Target, the bacterial [ribosomal protein bS18]-alanine N-acetyltransferase: MEMPQKSPKVQIRPMKSEDLPAVLRIERETFSNPWSSRELVAAMEEPDCQAIAGVVDGRLAGYAMAWFLSEEVHIGNLAVAEMHRGKNIGSALLRAILKKAEGAHVARLTLEVRASNEAAQALYRAHGFREVAIRKAYYLRPREDALVMMKGL

Starting design, a 63-residue minibinder: SIKEEIIKILKEIIKDLVYIIIDLMHNGNSPDTDEEKDEVKEELKKYRAMRKEVIKLLKEVEQ

The two are predicted to dock like this:
Amino acid sequence: MEMPQKSPKVQIRPMKSEDLPAVLRIERETFSNPWSSRELVAAMEEPDCQAIAGVVDGRLAGYAMAWFLSEEVHIGNLAVAEMHRGKNIGSALLRAILKKAEGAHVARLTLEVRASNEAAQALYRAHGFREVAIRKAYYLRPREDALVMMKGL
Amino acid sequence: SIKEEIIKILKEIIKDLVYIIIDLMHNGNSPDTDEEKDEVKEELKKYRAMRKEVIKLLKEVEQ
Repeated sequence: MEMPQKSPKVQIRPMKSEDLPAVLRIERETFSNPWSSRELVAAMEEPDCQAIAGVVDGRLAGYAMAWFLSEEVHIGNLAVAEMHRGKNIGSALLRAILKKAEGAHVARLTLEVRASNEAAQALYRAHGFREVAIRKAYYLRPREDALVMMKGL
Repeated sequence: SIKEEIIKILKEIIKDLVYIIIDLMHNGNSPDTDEEKDEVKEELKKYRAMRKEVIKLLKEVEQ
């Protein structure tokens, strides 16, 4: 009865237009310079962009956007709603992207992450990503280096 | 073949355009002023339109 609390069940599915209000809320919580609905819609309409949603108890808990580019997949965005952090939702989203990348026979996945974002870096390292480069002063507001991380498949 | 080489080049252009768009999404969304925000939006619009045209061309060549 007093067993450790389990992570909630996360349903992974394609992102839908109906998800956009919740995605925008997560964007505003997560990033100092969040995307507009128009920018998100434009990305979702790109044929090589795959947008996925992580849903918990019927509510959007996180999302990710990845571009499938011939020999590689680039993860552009991966975010989890503040109230749902610590529940392995980021890991579920990342595993779903990795499964799609394996099915597409790409050679590698890449991403950028703020050098100060230790939680995201730990998530990526746990799934076999490693730092391969630093892009100096890549991010703004605040100005900050990006770590470029890559996973070979 | 010439067709295969054209397809390869178009795919590389599409990839380059995607990285430009992603860089603008990461960096261009931290502008200091409303004018700078409008400039980033216009650049994103330009590169997304350009990418759409190259994808259209790729599909035509692949036929």

The target site spans helix residues R38, E39, A42 and A43, strand residues W67, E72, H74, G76 and T110, and loop residues including N33 to W35, E46, D48, L69, S70 and Y138 to R141. All structures and binding changes here are computed, and none is confirmed by measurement. Each trial mutates the binder and is compared with the baseline, the best design so far.

Q: With K11A in helix 1, is the binder predicted to become less sticky toward the target?

A: Yes, less sticky. K11 only grazes target S70, yet the alanine variant cannot be placed reliably. So light a contact does not explain the loss.

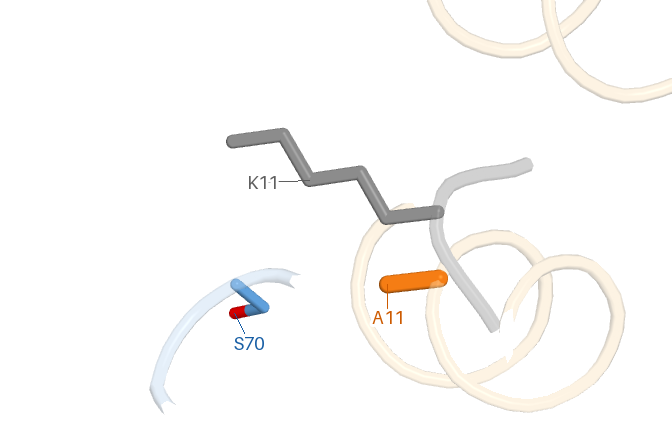
K11A near target S70, with the old side chain gray, the new one orange and target residues blue. Only one of the repeated predictions is pictured each time, with dashes for its possible hydrogen bonds; a bond that most other predictions lack is treated as absent in the text.

Q: Judge D23F in helix 1: does predicted binding drop?

A: No, it climbs, and D23F enters the baseline. The aspartate forms a salt bridge with target R135 and a hydrogen bond with Y138, but sits near negative E112. Phenylalanine gives up these polar contacts and rests against Y138, while binder N27 gains hydrogen bonds to target L140 and R141. Removing the repulsion and pairing aromatic rings may both help.

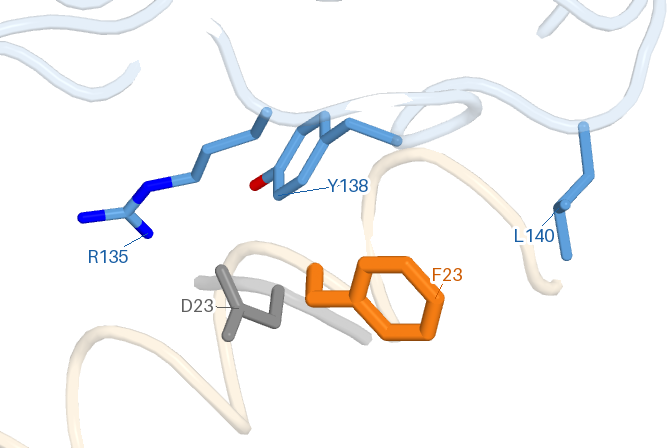
D23F with target R135, Y138 and L140.

Q: Is predicted binding stronger or weaker with V18E in helix 1?

A: Much weaker. V18 lies against target W67, and the glutamate variant has no dependable pose. A charge probably suits this hydrophobic surface poorly.

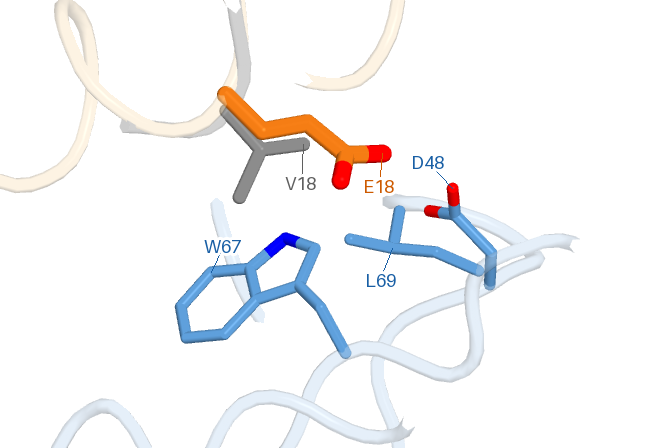
V18E, laid onto the earlier design's pose, with target D48, W67 and L69.

Q: How does F23I alter the modelled interaction?

A: It is greatly diminished. Isoleucine still touches target Y138, but binder S30 loses a backbone hydrogen bond to target N33. Hydrophobicity alone seems insufficient, and the flat ring may be what fits.

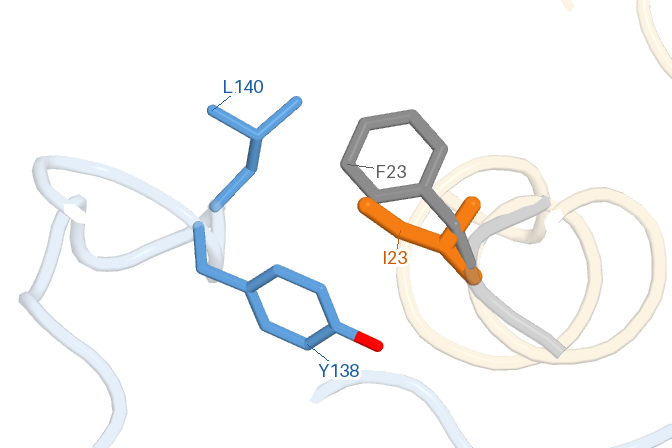
F23I with target Y138 and L140.

Q: Does N27H in helix 1 make the binder less sticky in the prediction?

A: Yes, far less. N27 hydrogen-bonds to the backbone of target Y138 and L140, and through its own backbone to R141. Histidine keeps the bond to Y138 but loses those to L140 and R141, suggesting that its ring cannot match the amide's geometry.

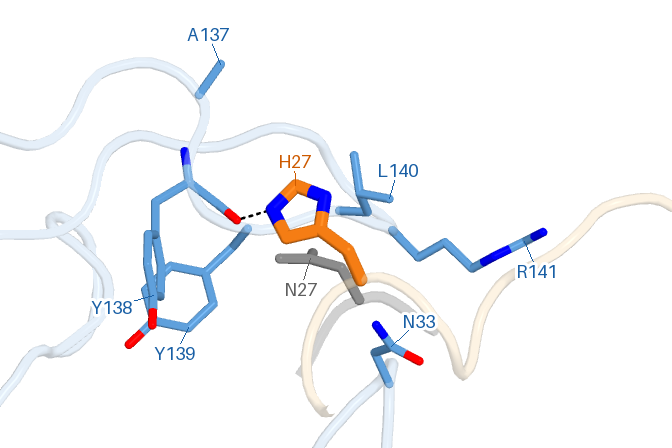
N27H with target N33 and A137 to R141.

Q: Does predicted binding drop with H26I in helix 1?

A: Yes, it drops. H26 hydrogen-bonds to target W35 and, through its backbone, to N33, while nestling among W35, Y138 and Y139. Isoleucine retains only contact with Y139. Despite its aromatic surroundings, this position appears to need a polar group.

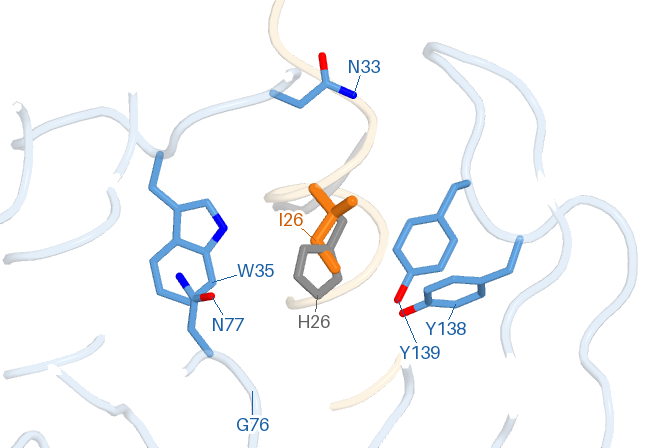
H26I with target N33, W35, Y138 and Y139.

Q: Pick the word for predicted binding with Y19T in helix 1: stronger or weaker?

A: Weaker. Y19 hydrogen-bonds to target E72 and T110 and leans on H74. Threonine merely brushes R135, probably because it is too short to deliver its hydroxyl to the same partners.

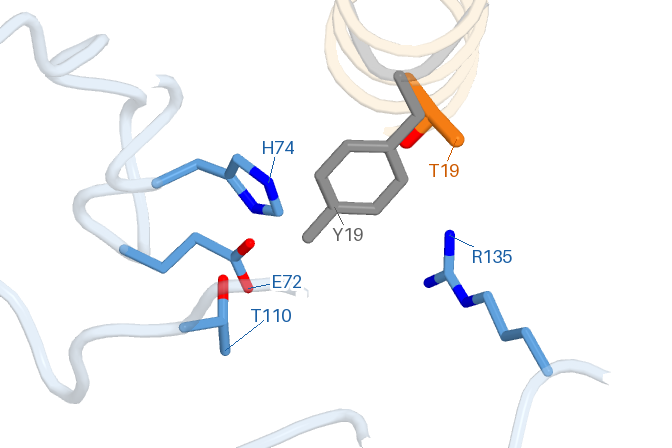
Y19T with target E72, H74, T110 and R135.

Q: State how N27S changes the computed interaction.

A: It is sharply diminished. Serine touches target Y138 and Y139 but makes none of asparagine's hydrogen bonds to that loop. Being small and polar is apparently not enough.

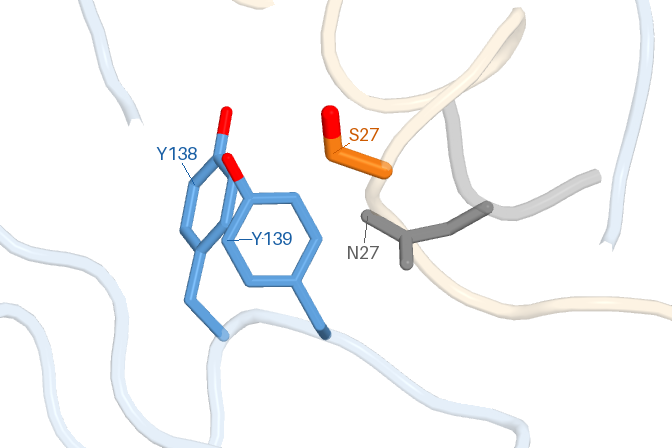
N27S with target Y138 and Y139, the old binder laid onto the new pose.

Q: With N27W, is the binder expected to be less sticky?

A: Yes, much less. Tryptophan trades the hydrogen bonds for contact with target L140 alone, and binder H26 no longer lies snugly against target W35. With histidine, serine and tryptophan all faring badly, asparagine's particular length and amide seem to matter.

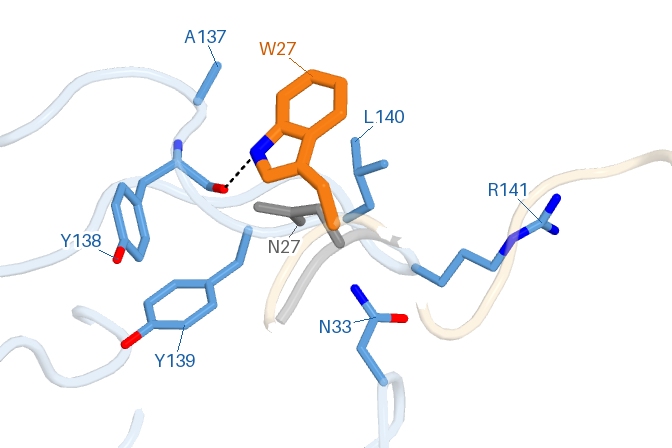
N27W with target N33 and A137 to R141.

Q: Judge H26N: does modelled binding fall?

A: No, it climbs, and H26N joins D23F in the baseline. Asparagine sheds histidine's ring contacts, keeps the hydrogen bonds to target N33 and W35, and adds one to Y138. Together with H26I, this suggests that hydrogen bonding counts for more than bulk here.

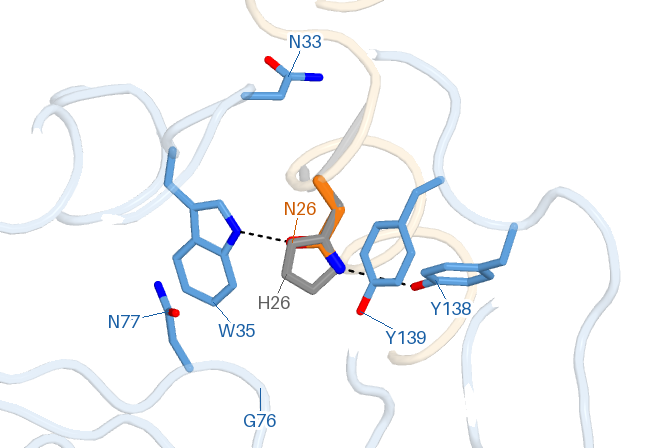
H26N with target N33, W35, Y138 and Y139.

Q: Is predicted binding stronger or weaker with G28T, in the loop after helix 1?

A: Neither; about equal, so the baseline stands. Both residues only skim target N33. Binder N27, N29 and S30 lose hydrogen bonds to target N33 or P34, with no apparent cost.

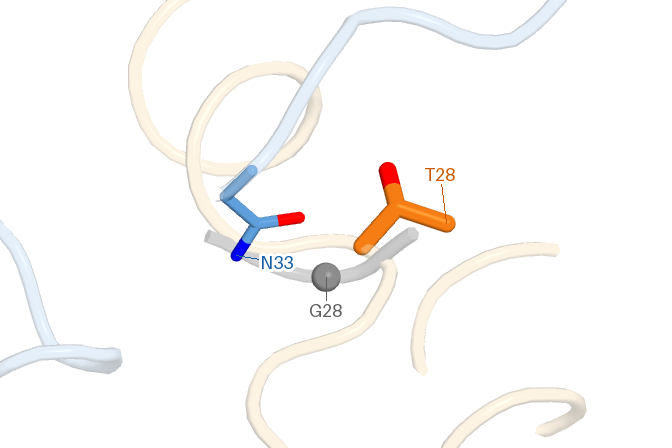
G28T beside target N33.

Q: How do K15L and Y19F, both in helix 1, alter the predicted interaction?

A: It is diminished. L15 keeps the lysine's contact with target L69, adds E72 and removes a positive charge near R108. F19 stays against target H74 but lacks the hydroxyl that bonds to E72. That lost bond is a plausible cause, though the two mutations cannot be separated.

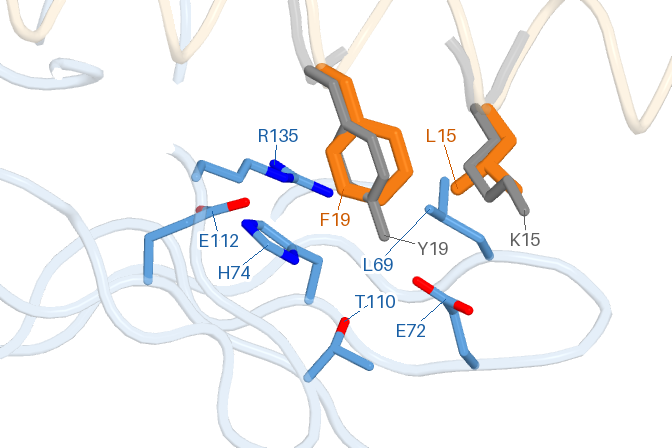
K15L and Y19F with target L69, E72, H74 and T110.

Q: With K15R and the helix 2 mutation L44K, is the modelled binder less sticky?

A: Yes, less sticky. Like lysine, R15 touches target L69 and sits near positive R108. K44 keeps the contact with target E39 and adds a salt bridge, but binder N27, N29 and S30 lose backbone hydrogen bonds to target N33. Neither mutation can be singled out.

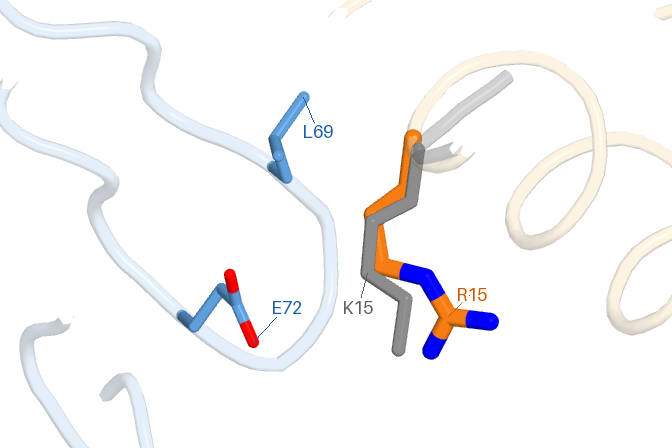
K15R with target L69 and E72.

Q: Judge I22V in helix 1 together with G28A: does predicted binding drop?

A: No, it climbs, and both enter the baseline. The smaller V22 still lies against target W67, and A28, like glycine, scarcely meets N33. Binder N27 and S30 lose backbone bonds to target N33, and binder K45 now lies near positive target R38. The contacts do not explain the gain, and neither mutation is tested alone.

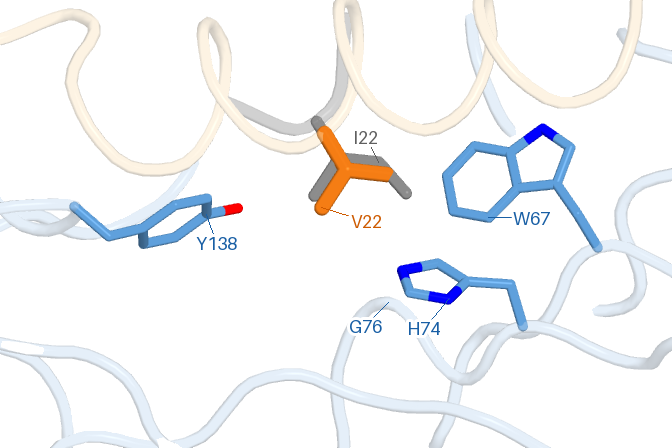
I22V with target W67, H74, G76 and Y138.

Q: Is computed binding stronger or weaker with L44I?

A: Neither; about equal, and L44 stays. Both side chains rest against target E39, which seems to tolerate either hydrophobic shape.

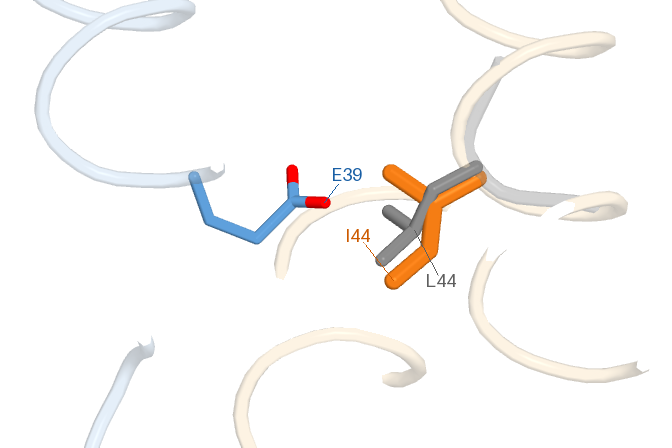
L44I beside target E39.

Q: State how Y19E alters the predicted interaction.

A: It is diminished. Glutamate gains a salt bridge to target R135, but loses the contact with H74 and replaces the hydrogen bond to E72 with a like charge. Every replacement tried here gives up that bond, which suggests it matters.

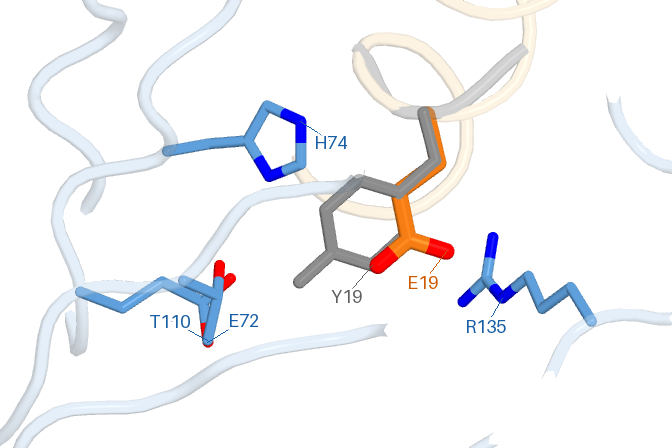
Y19E with target E72, H74, T110 and R135.

Q: With S30A in the loop and K41Q in helix 2, is the binder predicted to be less sticky?

A: No, about equally sticky, and neither is kept. S30 hydrogen-bonds to target N33, whereas A30 uses its backbone to bond with N33 and R141 and touches L140. K41 just reaches target R38, while Q41 hydrogen-bonds to R38 and E39. Binder N26 and N29 lose backbone bonds to target N33, perhaps offsetting these gains.

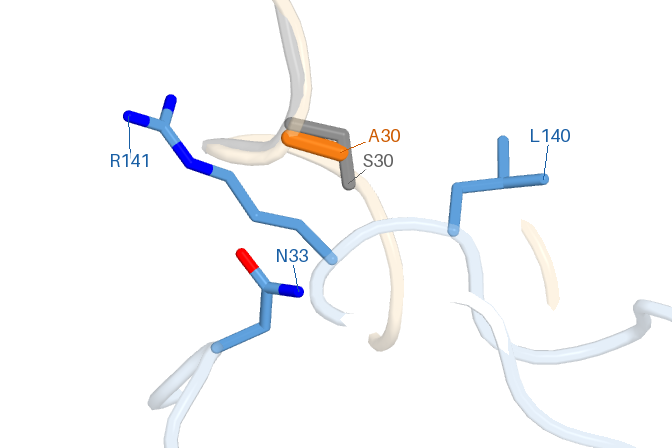
S30A with target N33, L140 and R141.

Q: Does predicted binding drop with K41Q alone?

A: No, it holds steady, and the baseline is unchanged. Glutamine hydrogen-bonds to target E39, and binder K45 is no longer close to target R38. Neither change brings a clear benefit, perhaps because water competes for such contacts.

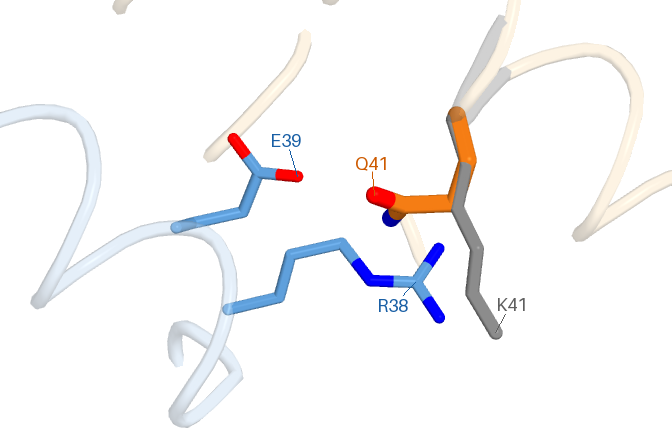
K41Q with target R38 and E39.

Q: Is predicted binding stronger or weaker with V18G?

A: Much weaker. Glycine loses valine's contact with target W67 and finds no lasting replacement. It may also loosen the helix. Taken with V18E, this points to a need for a hydrophobic side chain.

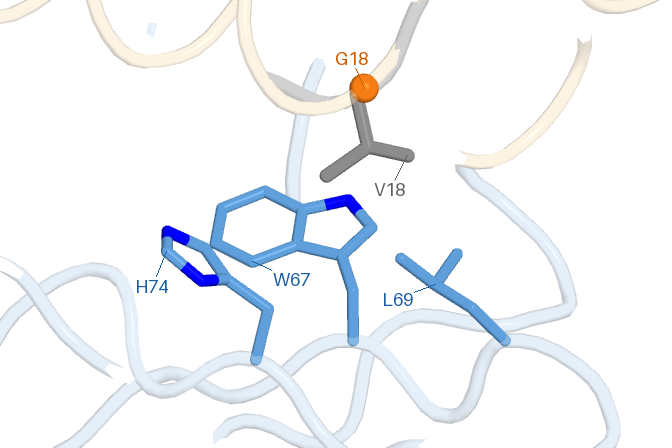
V18G with target W67, L69 and H74.

The best design carries I22V, D23F, H26N and G28A. It is predicted to bind far better than the start, and its modelled interface is confident.

Final design: SIKEEIIKILKEIIKDLVYIIVFLMNNANSPDTDEEKDEVKEELKKYRAMRKEVIKLLKEVEQ

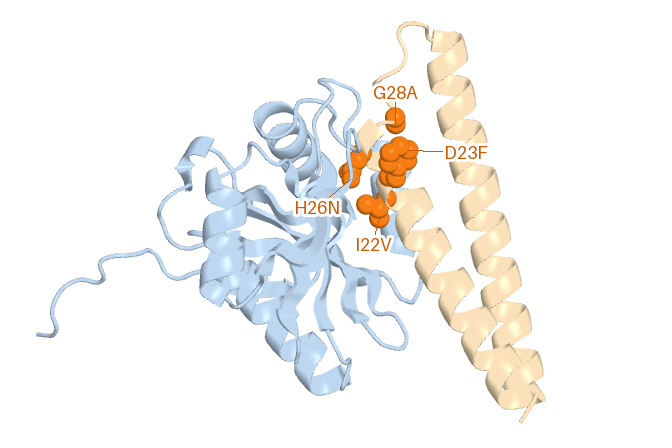
The final complex, with the target pale blue, the binder pale orange and side chains that differ from the start as orange spheres.

The predictions favor an interface carried by helix 1. It needs hydrophobic side chains at 18 and 22 against target W67, tyrosine at 19 for target E72 and H74, and an aromatic ring at 23 against target Y138. Asparagine is preferred at 26, bonding to target W35 and Y138, and at 27, bonding to the backbone of target Y138 and L140. Lysines at 11 and 15 are worth keeping, on less direct evidence. Helix 2 supplies salt bridges from R48 to target E46 and from R51 to target E46 and D48, though neither arginine is varied. Positions 28, 30, 41 and 44 tolerate some change.

The predictions argue against glutamate or glycine at 18, replacing Y19, aspartate or isoleucine at 23, isoleucine at 26, and a shorter or bulkier residue at 27. A new salt bridge alone is no assurance of better predicted binding.